Client: The target is a HIRAN domain-containing protein from Rhodospirillales.

Target sequence: MTDLSASTGGRAVAAAGDFNPYAAYAEQATGGARNIVKFRKGRFFYGQDDVEIPPGTRLVADMAGARVGWVRWRDGRPTDEVMVLIGEGVAPPRRDELGDRDRELWETDERGDPKDPWQLTNHLPLIGPETGDRFLFATSTRGGIGAIGVLARAYGTLYRQKPGKLPVVELEASDYAHPNKAYGRVDVPVLELVDWVEEAGFLTPAPEAPEPEPRQEPPRAADAMQQGSDSGAGRRTRF

Starting minibinder: MIEILREILEALEEGENIDFSDASPEEKYYIIALISYYYYYNNDSGGDDDDDFFTIEEFIEYLFSQ

Structure prediction before any mutation:
């Protein structure tokens, strides 16, 4: 007779089993993983199943919740983060203020080279305009950082004329030709500010839980381009 | 604004801590974009190619060309 937890025959344990905390935890973790938005090769995806977000999709951007900082990775999973809100006017710590400075202890990438476990990461909360569903665009690539910077510029230029409003961004992609022709064209995300909506319809409740990021993709050097090359232009175009 | 960003860049290169809490909201977004790109650019240890298409100064110009 093994039915101590559920059945049981007049046992108070069945009532206690009504609240399986591990089942609730597992559901919460699974739901949280569904909300991470990533950009890959010209397309946006969200969640553990990599559901594609069609080009031209509009989402509300919660600029006040935008963060920058460092995410630590081990075994393909985030283990720590140190993030600051962009609006507070305080820089995240410098890399050398974080631990993990012995390169011999770092994991290696697919080529066998040491890979810094701390990756510079930007977070931008996004909200479905019709559903209120919450997403987090997370990026550690040159293109993604640039896209958030351009959006931030547009927002900063206009926000005083838009009291009580949040920007609506349209998810698009652009590309450029890589200086090393072996890599062809590089896709970059575009978060185009296209409209404004009333903030009151989207005011953020307190966060339900810390955003678990076990499924946040580790930053990849490939996302920043694999080529090397002599874009000697860099050395000559320092203006 | 470009001059402010270049001053921030000099401070970053000298290892100083950056406090821009008194900046306007527009300035804060530009400054943090620069800091983010600077940290990204200088934290490349994966052994992959690091031919950044933009130098830091080109990144500054990119932000204002959009």
């Amino acid at each position: 007779m093994t039915d101590l937890s559920a059945s049981t025959g007049g046992r108070a344990v069945a009532a206690a089993g009504d609240f399986n905390p591990y089942a609730a935890y597992a559901e919460q973790a699974t739901g949280g993983a569904r909300n991470i938005v990533k950009f890959r090769k010209g397309r946006f995806f969200y969640g553990q199943d990599d559901v594609e977000i069609p080009p031209g999709t509009r989402l509300v951007a919660d600029m006040a919740g935008a963060r920058v900082g460092w995410v630590r990775w081990r075994d393909g999973r985030p283990t720590d983060e140190v993030m600051v809100l962009i609006g507070e006017g305080v820089a995240p710590p410098r890399r050398d203020e974080l631990g993990d400075r012995d390169r011999e202890l770092w994991e290696t990438d697919e080529r066998g080279d040491p890979k810094d476990p701390w990756q510079l990461t930007n977070h931008l909360p996004l909200i479905g305009p019709e559903t209120g569903d919450r997403f987090l665009f997370a990026t550690s690539t040159r293109g993604g950082i640039g896209a958030i910077g351009v959006l931030a510029r547009a927002y900063g230029t206009l926000y005083r004329q838009k009291p009580g409003k949040l920007p609506v961004v349209e998810l698009e992609a652009s590309d450029y030709a890589h200086p090393n022709k072996a890599y062809g064209r590089v896709d970059v995300p575009v978060l185009e500010l296209v409209d404004w909506v009333e903030e009151a319809g989207f005011l953020t409740p307190a966060p339900e839980a810390p955003e678990p990021e076990p499924r946040q993709e580790p930053p990849r050097a490939a996302d920043a381009m694999q080529q090397g090359s002599d874009s000697g232009a860099g050395r000559r175009t320092r203006f | 604004m470009i001059e402010i960003l270049r001053e921030i860049l000099e401070a970053l290169e000298e290892g100083e801590n950056i406090d821009f809490s008194d900046a306007s909201p527009e300035e804060k977004y530009y400054i943090i974009a620069l800091i983010s790109y600077y940290y990204y650019y200088n934290n490349d240890s994966g052994g992959d190619d690091d031919d950044d298409f933009f130098t830091i100064e080109e990144f500054i110009e990119y932000l204002f060309s959009q």

Consultant: Every structure and binding outcome here is a computed prediction, not a measurement.

Client: The first round pairs the binder mutations Glu16→Asp and Glu57→Ala. Glu16, in a loop, grazes the target's Arg94, while Glu57, in the third helix, has no lasting contact. Gain, loss or no change?

Consultant: No predicted change, so the starting design stays. Asp16 forms a salt bridge with the target's Arg235 and hydrogen bonds with Arg94 and Thr237, while Ala57 remains out of contact. These extra contacts bring the pair no evident benefit.

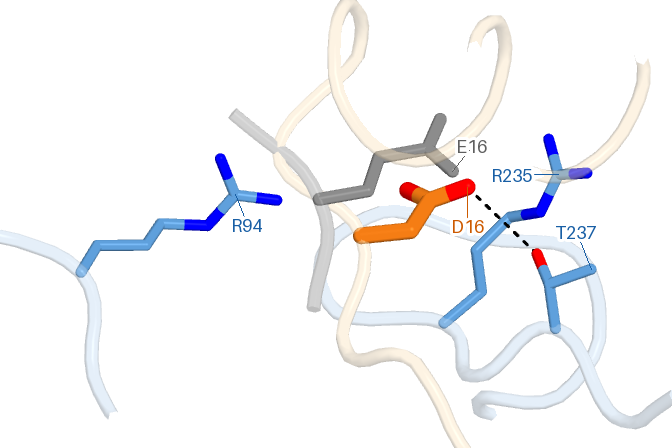
Glu16→Asp near the target's Arg94, Arg235 and Thr237, with the old side chain gray, the new one orange and target residues blue. Throughout, dashed lines are the polar contacts of just the one model drawn; the discussion ignores those that don't recur across predictions.

Client: Asp44, in the binder's second helix, makes no steady contact with the target. Determine whether binding rises after Asp44→Asn.

Consultant: Yes, predicted binding rises, and this becomes the best design so far. Asn44 makes no steady contact either, and the binder's Tyr29 loses its hold on the target's Met63. Removing a negative charge may help, but the contacts don't explain the gain.

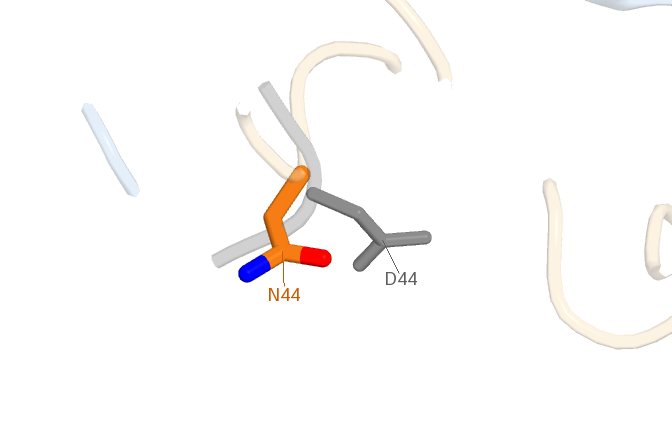
Asp44→Asn, with no target residue near enough to draw.

Client: Tyr39, in the same helix, lies against the target's Trp70, Pro92, Pro93, Arg94 and Leu120, and hydrogen bonds to the Pro92 backbone. Is Tyr39→Thr worth synthesizing for tighter binding?

Consultant: No, it is predicted to bind far worse. Threonine keeps only Trp70 and Leu120. It is probably too short to reach the proline-containing loop, which tyrosine engages with both ring and hydroxyl.

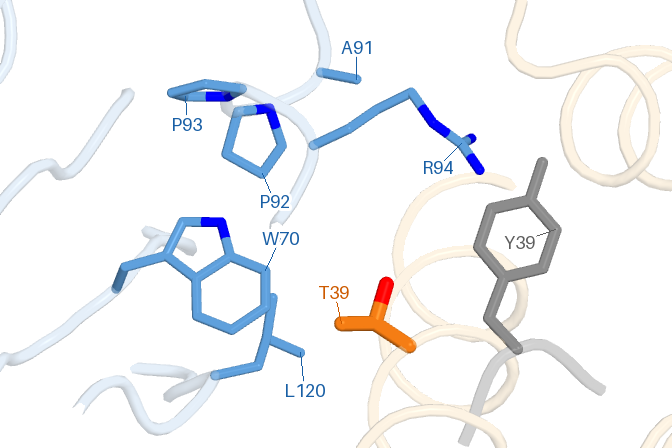
Tyr39→Thr among the target's Trp70, Pro92, Pro93, Arg94 and Leu120.

Client: Ala11, in the binder's first helix, brushes the target's Arg94, Thr237 and Phe239. I'm curious whether Ala11→Phe holds the target more firmly than the best design so far does.

Consultant: No, less firmly in the prediction. Phe11 only skims Arg94, and the light contacts with Thr237 and Phe239 disappear. A bulky ring may leave less room for the target's C-terminal tail.

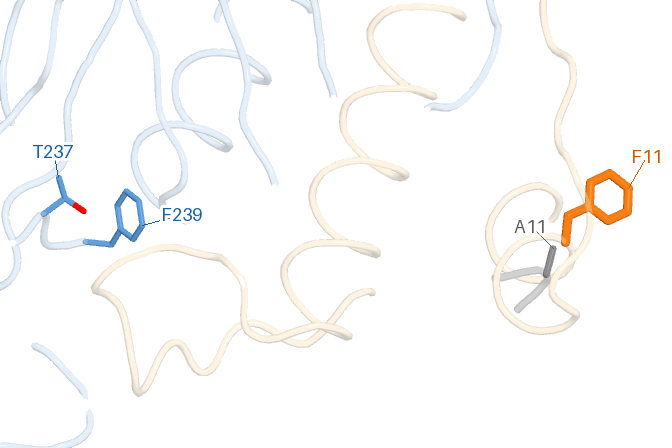
Ala11→Phe beside the target's Thr237 and Phe239.

Client: The binder's loop residue Phe20 rests on the target's Gly89, Val90 and Ala91, with a backbone-to-backbone hydrogen bond to Gly89. Gain, loss or no change from Phe20→Asn?

Consultant: A large predicted loss. No reliable bound arrangement emerges, so there are no new contacts to describe. A small polar amide is probably a poor substitute for a ring covering this nonpolar stretch.

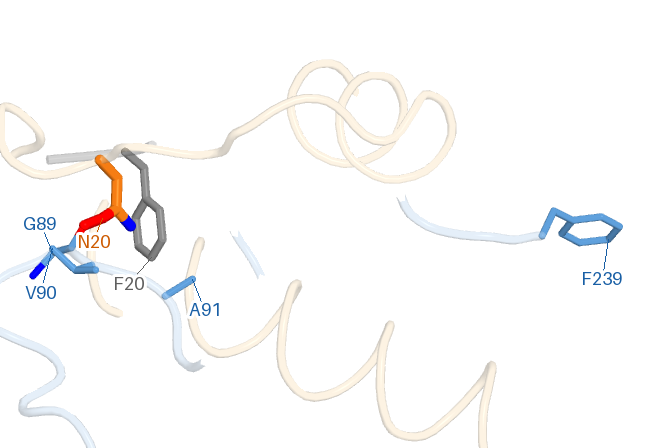
Phe20→Asn near the target's Gly89, Val90, Ala91 and Phe239.

Client: Starting again from the phenylalanine on that stretch, determine whether binding rises after Phe20→Ile.

Consultant: No, predicted binding falls sharply. Ile20 retains the Gly89 contacts and touches the target's Phe239, but loses Val90 and Ala91. Together with the asparagine result, this suggests that being hydrophobic is insufficient: the ring's size and flat shape seem to matter.

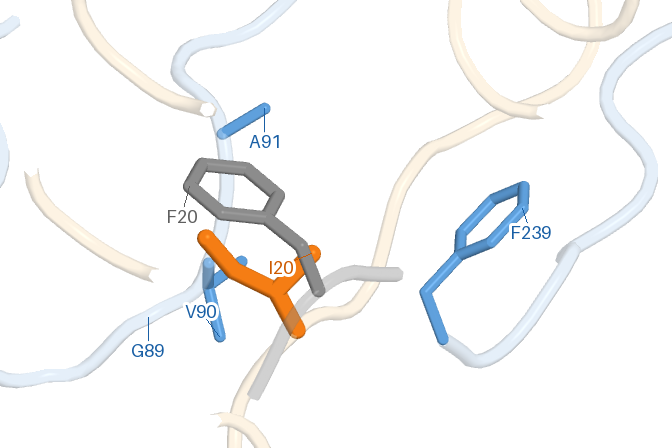
Phe20→Ile near the target's Gly89, Val90, Ala91 and Phe239.

Client: Leu12, in the binder's first helix, hydrogen bonds through its backbone to the target's Arg94. Glu58, in the third, has no stable contact. Is Leu12→Lys with Glu58→Asp worth making?

Consultant: No, the pair is expected to bind much worse, and its placement on the target is uncertain. Lysine might be repelled by Arg94 or disturb the binder's core, and aspartate tends to weaken helices. Neither mutation can be blamed individually.

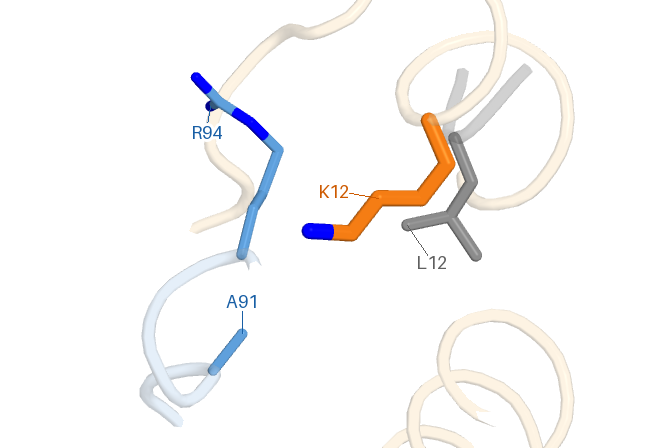
Leu12→Lys near the target's Ala91 and Arg94.

Client: Leu63, in the binder's third helix, sits on the target's Gly149, and its backbone hydrogen bonds to Arg153. Would Leu63→Trp leave the target more firmly bound?

Consultant: No, the modelled grip is weaker. Trp63 keeps the hydrogen bond but sits on Gly146 instead, and the binder's Phe20, Tyr29 and Tyr40 each lose a contact, though others appear. Glycines let a neighbor approach this target helix closely, and tryptophan may be too large for that fit.

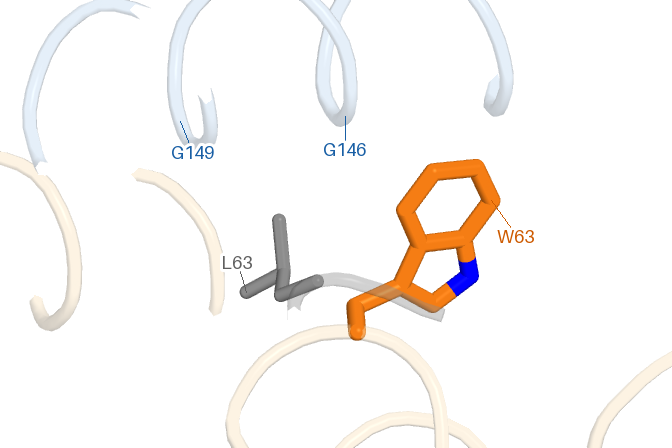
Leu63→Trp beside the target's Gly146 and Gly149.

Client: Lys28, in the binder's second helix, leans on the target's Gly89. Gain, loss or no change from Lys28→Asn?

Consultant: A predicted loss. Asn28 only grazes Ile86, Gly87 and Gly89, and the binder's Asn17 and Asp19 lose backbone hydrogen bonds to the target's tail. Asparagine may lack the reach this spot needs, or the positive charge that would suit the target's nearby Glu88.

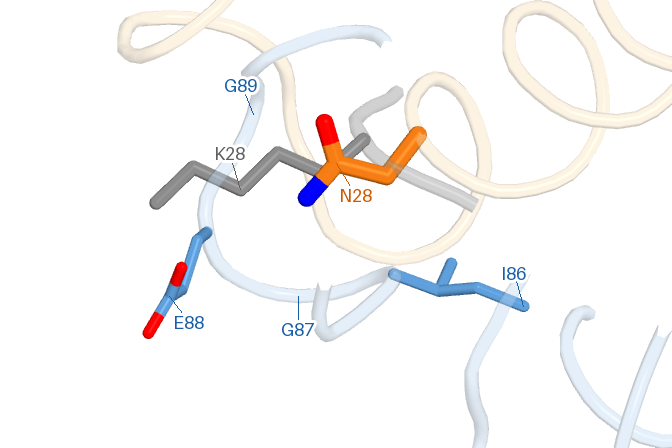
Lys28→Asn beside the target's Ile86, Gly87, Glu88 and Gly89.

Client: Back to the binder's Tyr39, which spans the target's Trp70, Leu120 and the loop from Pro92 to Arg94. Determine whether binding rises after Tyr39→Trp.

Consultant: No, it drops steeply in the prediction, with no dependable pose. Tryptophan is bulkier and lacks the hydroxyl that bonds to Pro92. Since the smaller threonine also fares badly, the site appears closely matched to tyrosine.

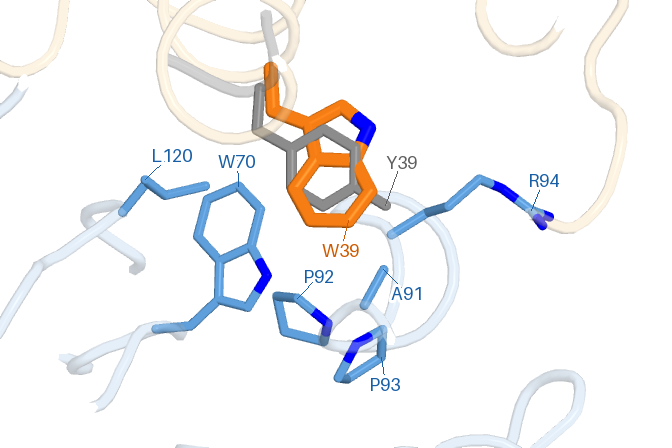
Tyr39→Trp among the target's Trp70, Pro92, Pro93, Arg94 and Leu120.

Client: Asn43, in the binder's second helix, touches the target's Trp70 and Arg95. If I want tighter binding, is Asn43→Met worth synthesizing?

Consultant: Probably not; predicted binding looks unchanged, so asparagine stays. Met43 keeps Trp70 and trades Arg95 for Asp116, which may amount to an even exchange.

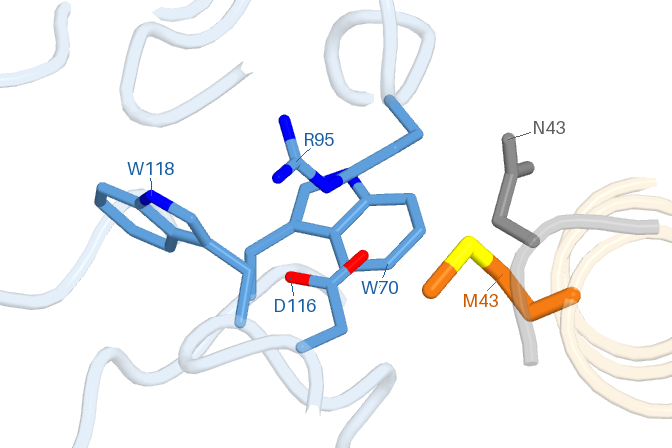
Asn43→Met near the target's Trp70, Arg95, Asp116 and Trp118.

Client: The binder's loop residue Asp19 pairs its backbone with the target's Thr237 and Phe239, and forms a salt bridge with Arg238. I'd like your insight on whether Asp19→Glu gives a firmer hold.

Consultant: Yes, a firmer one is predicted, and Glu19 joins Asn44 in the best design so far. The backbone pairing survives, while the salt bridge moves to Arg236. Elsewhere, the binder's Lys28 gains contact with the target's Glu88, and Phe20 loses its hydrogen bond to Gly89. The longer acid may reach into the arginine-rich tail more comfortably.

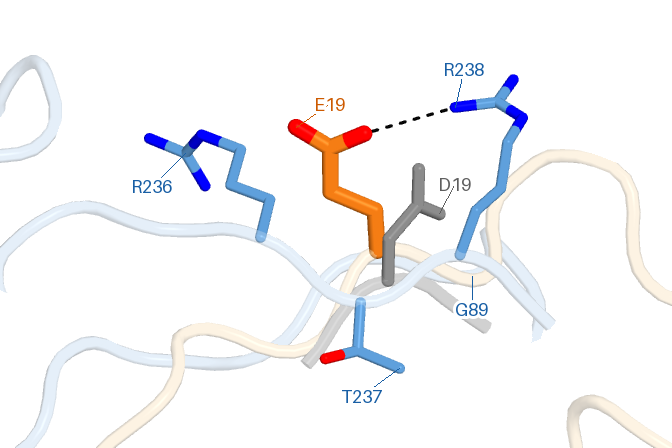
Asp19→Glu near the target's Arg236, Thr237 and Arg238.

Client: This round combines Tyr40→Trp and Asn43→Tyr in the binder's second helix. Tyr40 contacts the target's Leu120, Thr141, Arg142 and Ile145, and hydrogen bonds to the Arg142 backbone. Asn43 now touches Trp70 and bonds to the Trp118 backbone. Gain, loss or no change?

Consultant: A predicted gain, and both are carried forward. Trp40 keeps Leu120, Arg142 and Ile145 and hydrogen bonds to the Ser140 backbone, while Tyr43 lies against Trp70 and Arg95. The binder's Asn44 now touches Gln119 and bonds to the backbones of Trp118 and Leu120. The larger rings may fill this region better and settle the helix against the target's strand, but the credit can't be divided between them.

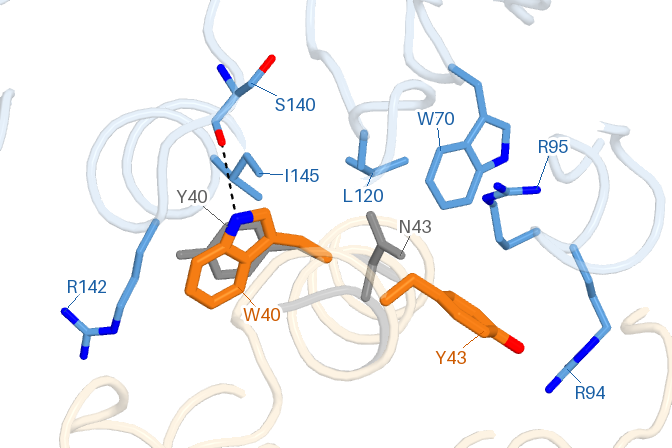
Tyr40→Trp and Asn43→Tyr near the target's Trp70, Arg95, Leu120, Ser140, Arg142 and Ile145.

Client: Ser65, in the binder's third helix, has no persistent target contact. Determine whether binding rises after Ser65→Glu.

Consultant: No, computed binding stays flat, and serine is retained. Glu65 finds no partner either, so its charge presumably contributes little.

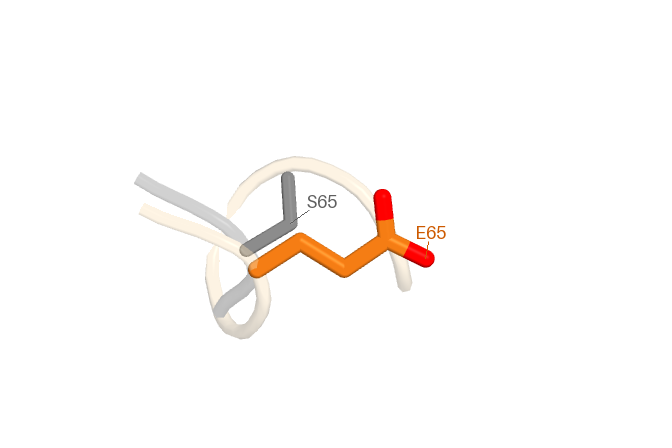
Ser65→Glu, with no target residue close enough to show.

Client: The binder's loop residue Asn17 lightly touches the target's Arg94, Glu97, Arg235, Arg236 and Thr237. Is Asn17→His worth synthesizing?

Consultant: No, it is expected to bind worse. His17 pairs its backbone with Arg235 and Thr237 and rests on Arg236, while the binder's Tyr29 loses the target's Gly87 and Gly156. Gripping the tail differently might shift the rest of the binder, but the contacts offer no clear explanation.

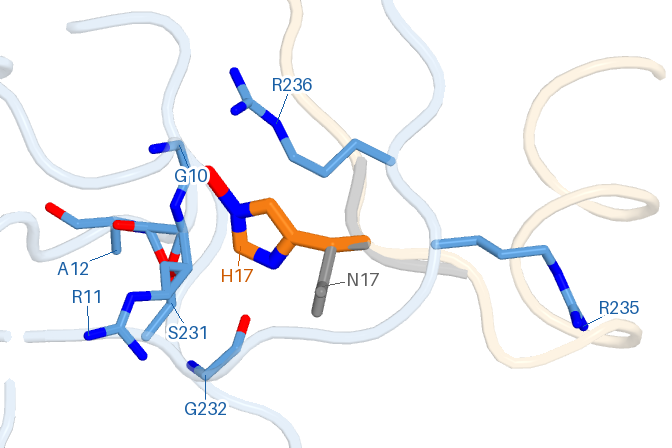
Asn17→His near the target's Gly10, Arg11, Ala12, Arg235 and Arg236.

Client: The binder's Lys28 now lies against the target's Glu88 and Gly89. I wonder whether Lys28→Arg holds the target more firmly than the best design so far.

Consultant: No, about as firmly by prediction, so lysine stays. Arg28 touches the same residues. Given the loss with asparagine, a long, positive side chain seems to be what suits this position.

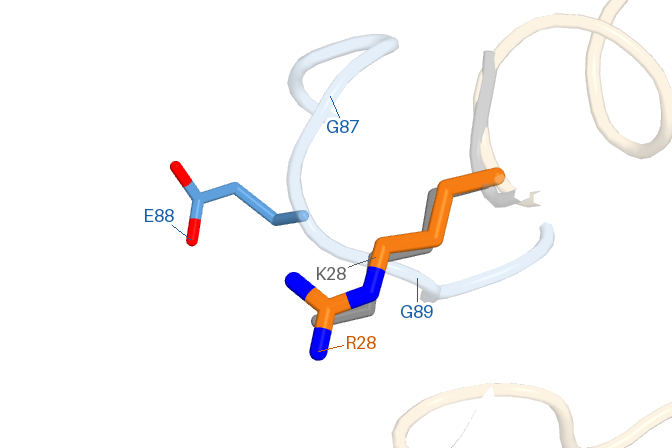
Lys28→Arg beside the target's Gly87, Glu88 and Gly89.

Client: Ile8, in the binder's first helix, contacts the target's Phe239. Ile32, in the second, contacts Val68 and Ile86. Gain, loss or no change from Ile8→Val with Ile32→Met?

Consultant: No predicted change, and neither is adopted. Val8 still meets Phe239, and Met32 keeps its partners while adding Pro92. Both spots may tolerate modest hydrophobic swaps, though opposing effects could cancel.

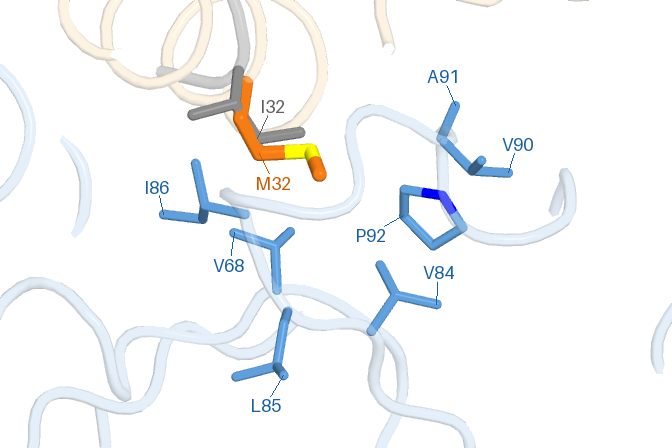
Ile32→Met near the target's Val68, Ile86 and Pro92.

Client: Which design comes out best overall?

Consultant: The one carrying Asp19→Glu, Tyr40→Trp, Asn43→Tyr and Asp44→Asn. It is predicted to bind far better than the starting design, and its interface is modelled with confidence.

Final sequence: MIEILREILEALEEGENIEFSDASPEEKYYIIALISYYYWYNYNSGGDDDDDFFTIEEFIEYLFSQ

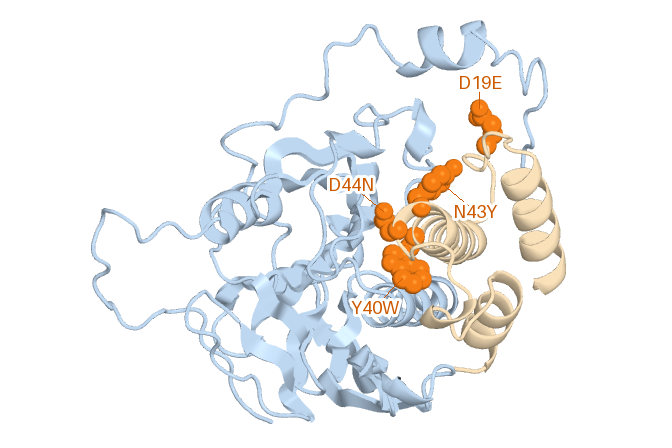
The whole final complex, with the target pale blue, the binder pale orange and the side chains that differ from the start as orange spheres.

Client: What does this target want from a binder?

Consultant: The predictions favor aromatic side chains at two especially sensitive binder positions: Tyr39, between the target's Trp70 and its Pro92 loop, and Phe20, over Gly89 to Ala91. They also favor the binder's Trp40 and Tyr43 as a pair, covering the target's Leu120, Ile145, Trp70 and Arg95, with a neutral Asn44 bonding to the strand backbone alongside.

Around that center, they favor glutamate at binder position 19 for the target's arginine-rich tail, lysine or arginine at 28 beside Glu88, and nonpolar side chains at 8 and 32. The binder's Tyr29 also makes broad contact, from the target's Ile86 to Tyr159, though no round varies it.

They argue against replacing Phe20 or Tyr39, putting bulky rings at 11 or 63, shortening Lys28, introducing histidine at 17, or combining Lys12 with Asp58. Extra contacts alone do not reliably improve predicted binding; matching each side chain's size, shape and charge to its site appears to matter more.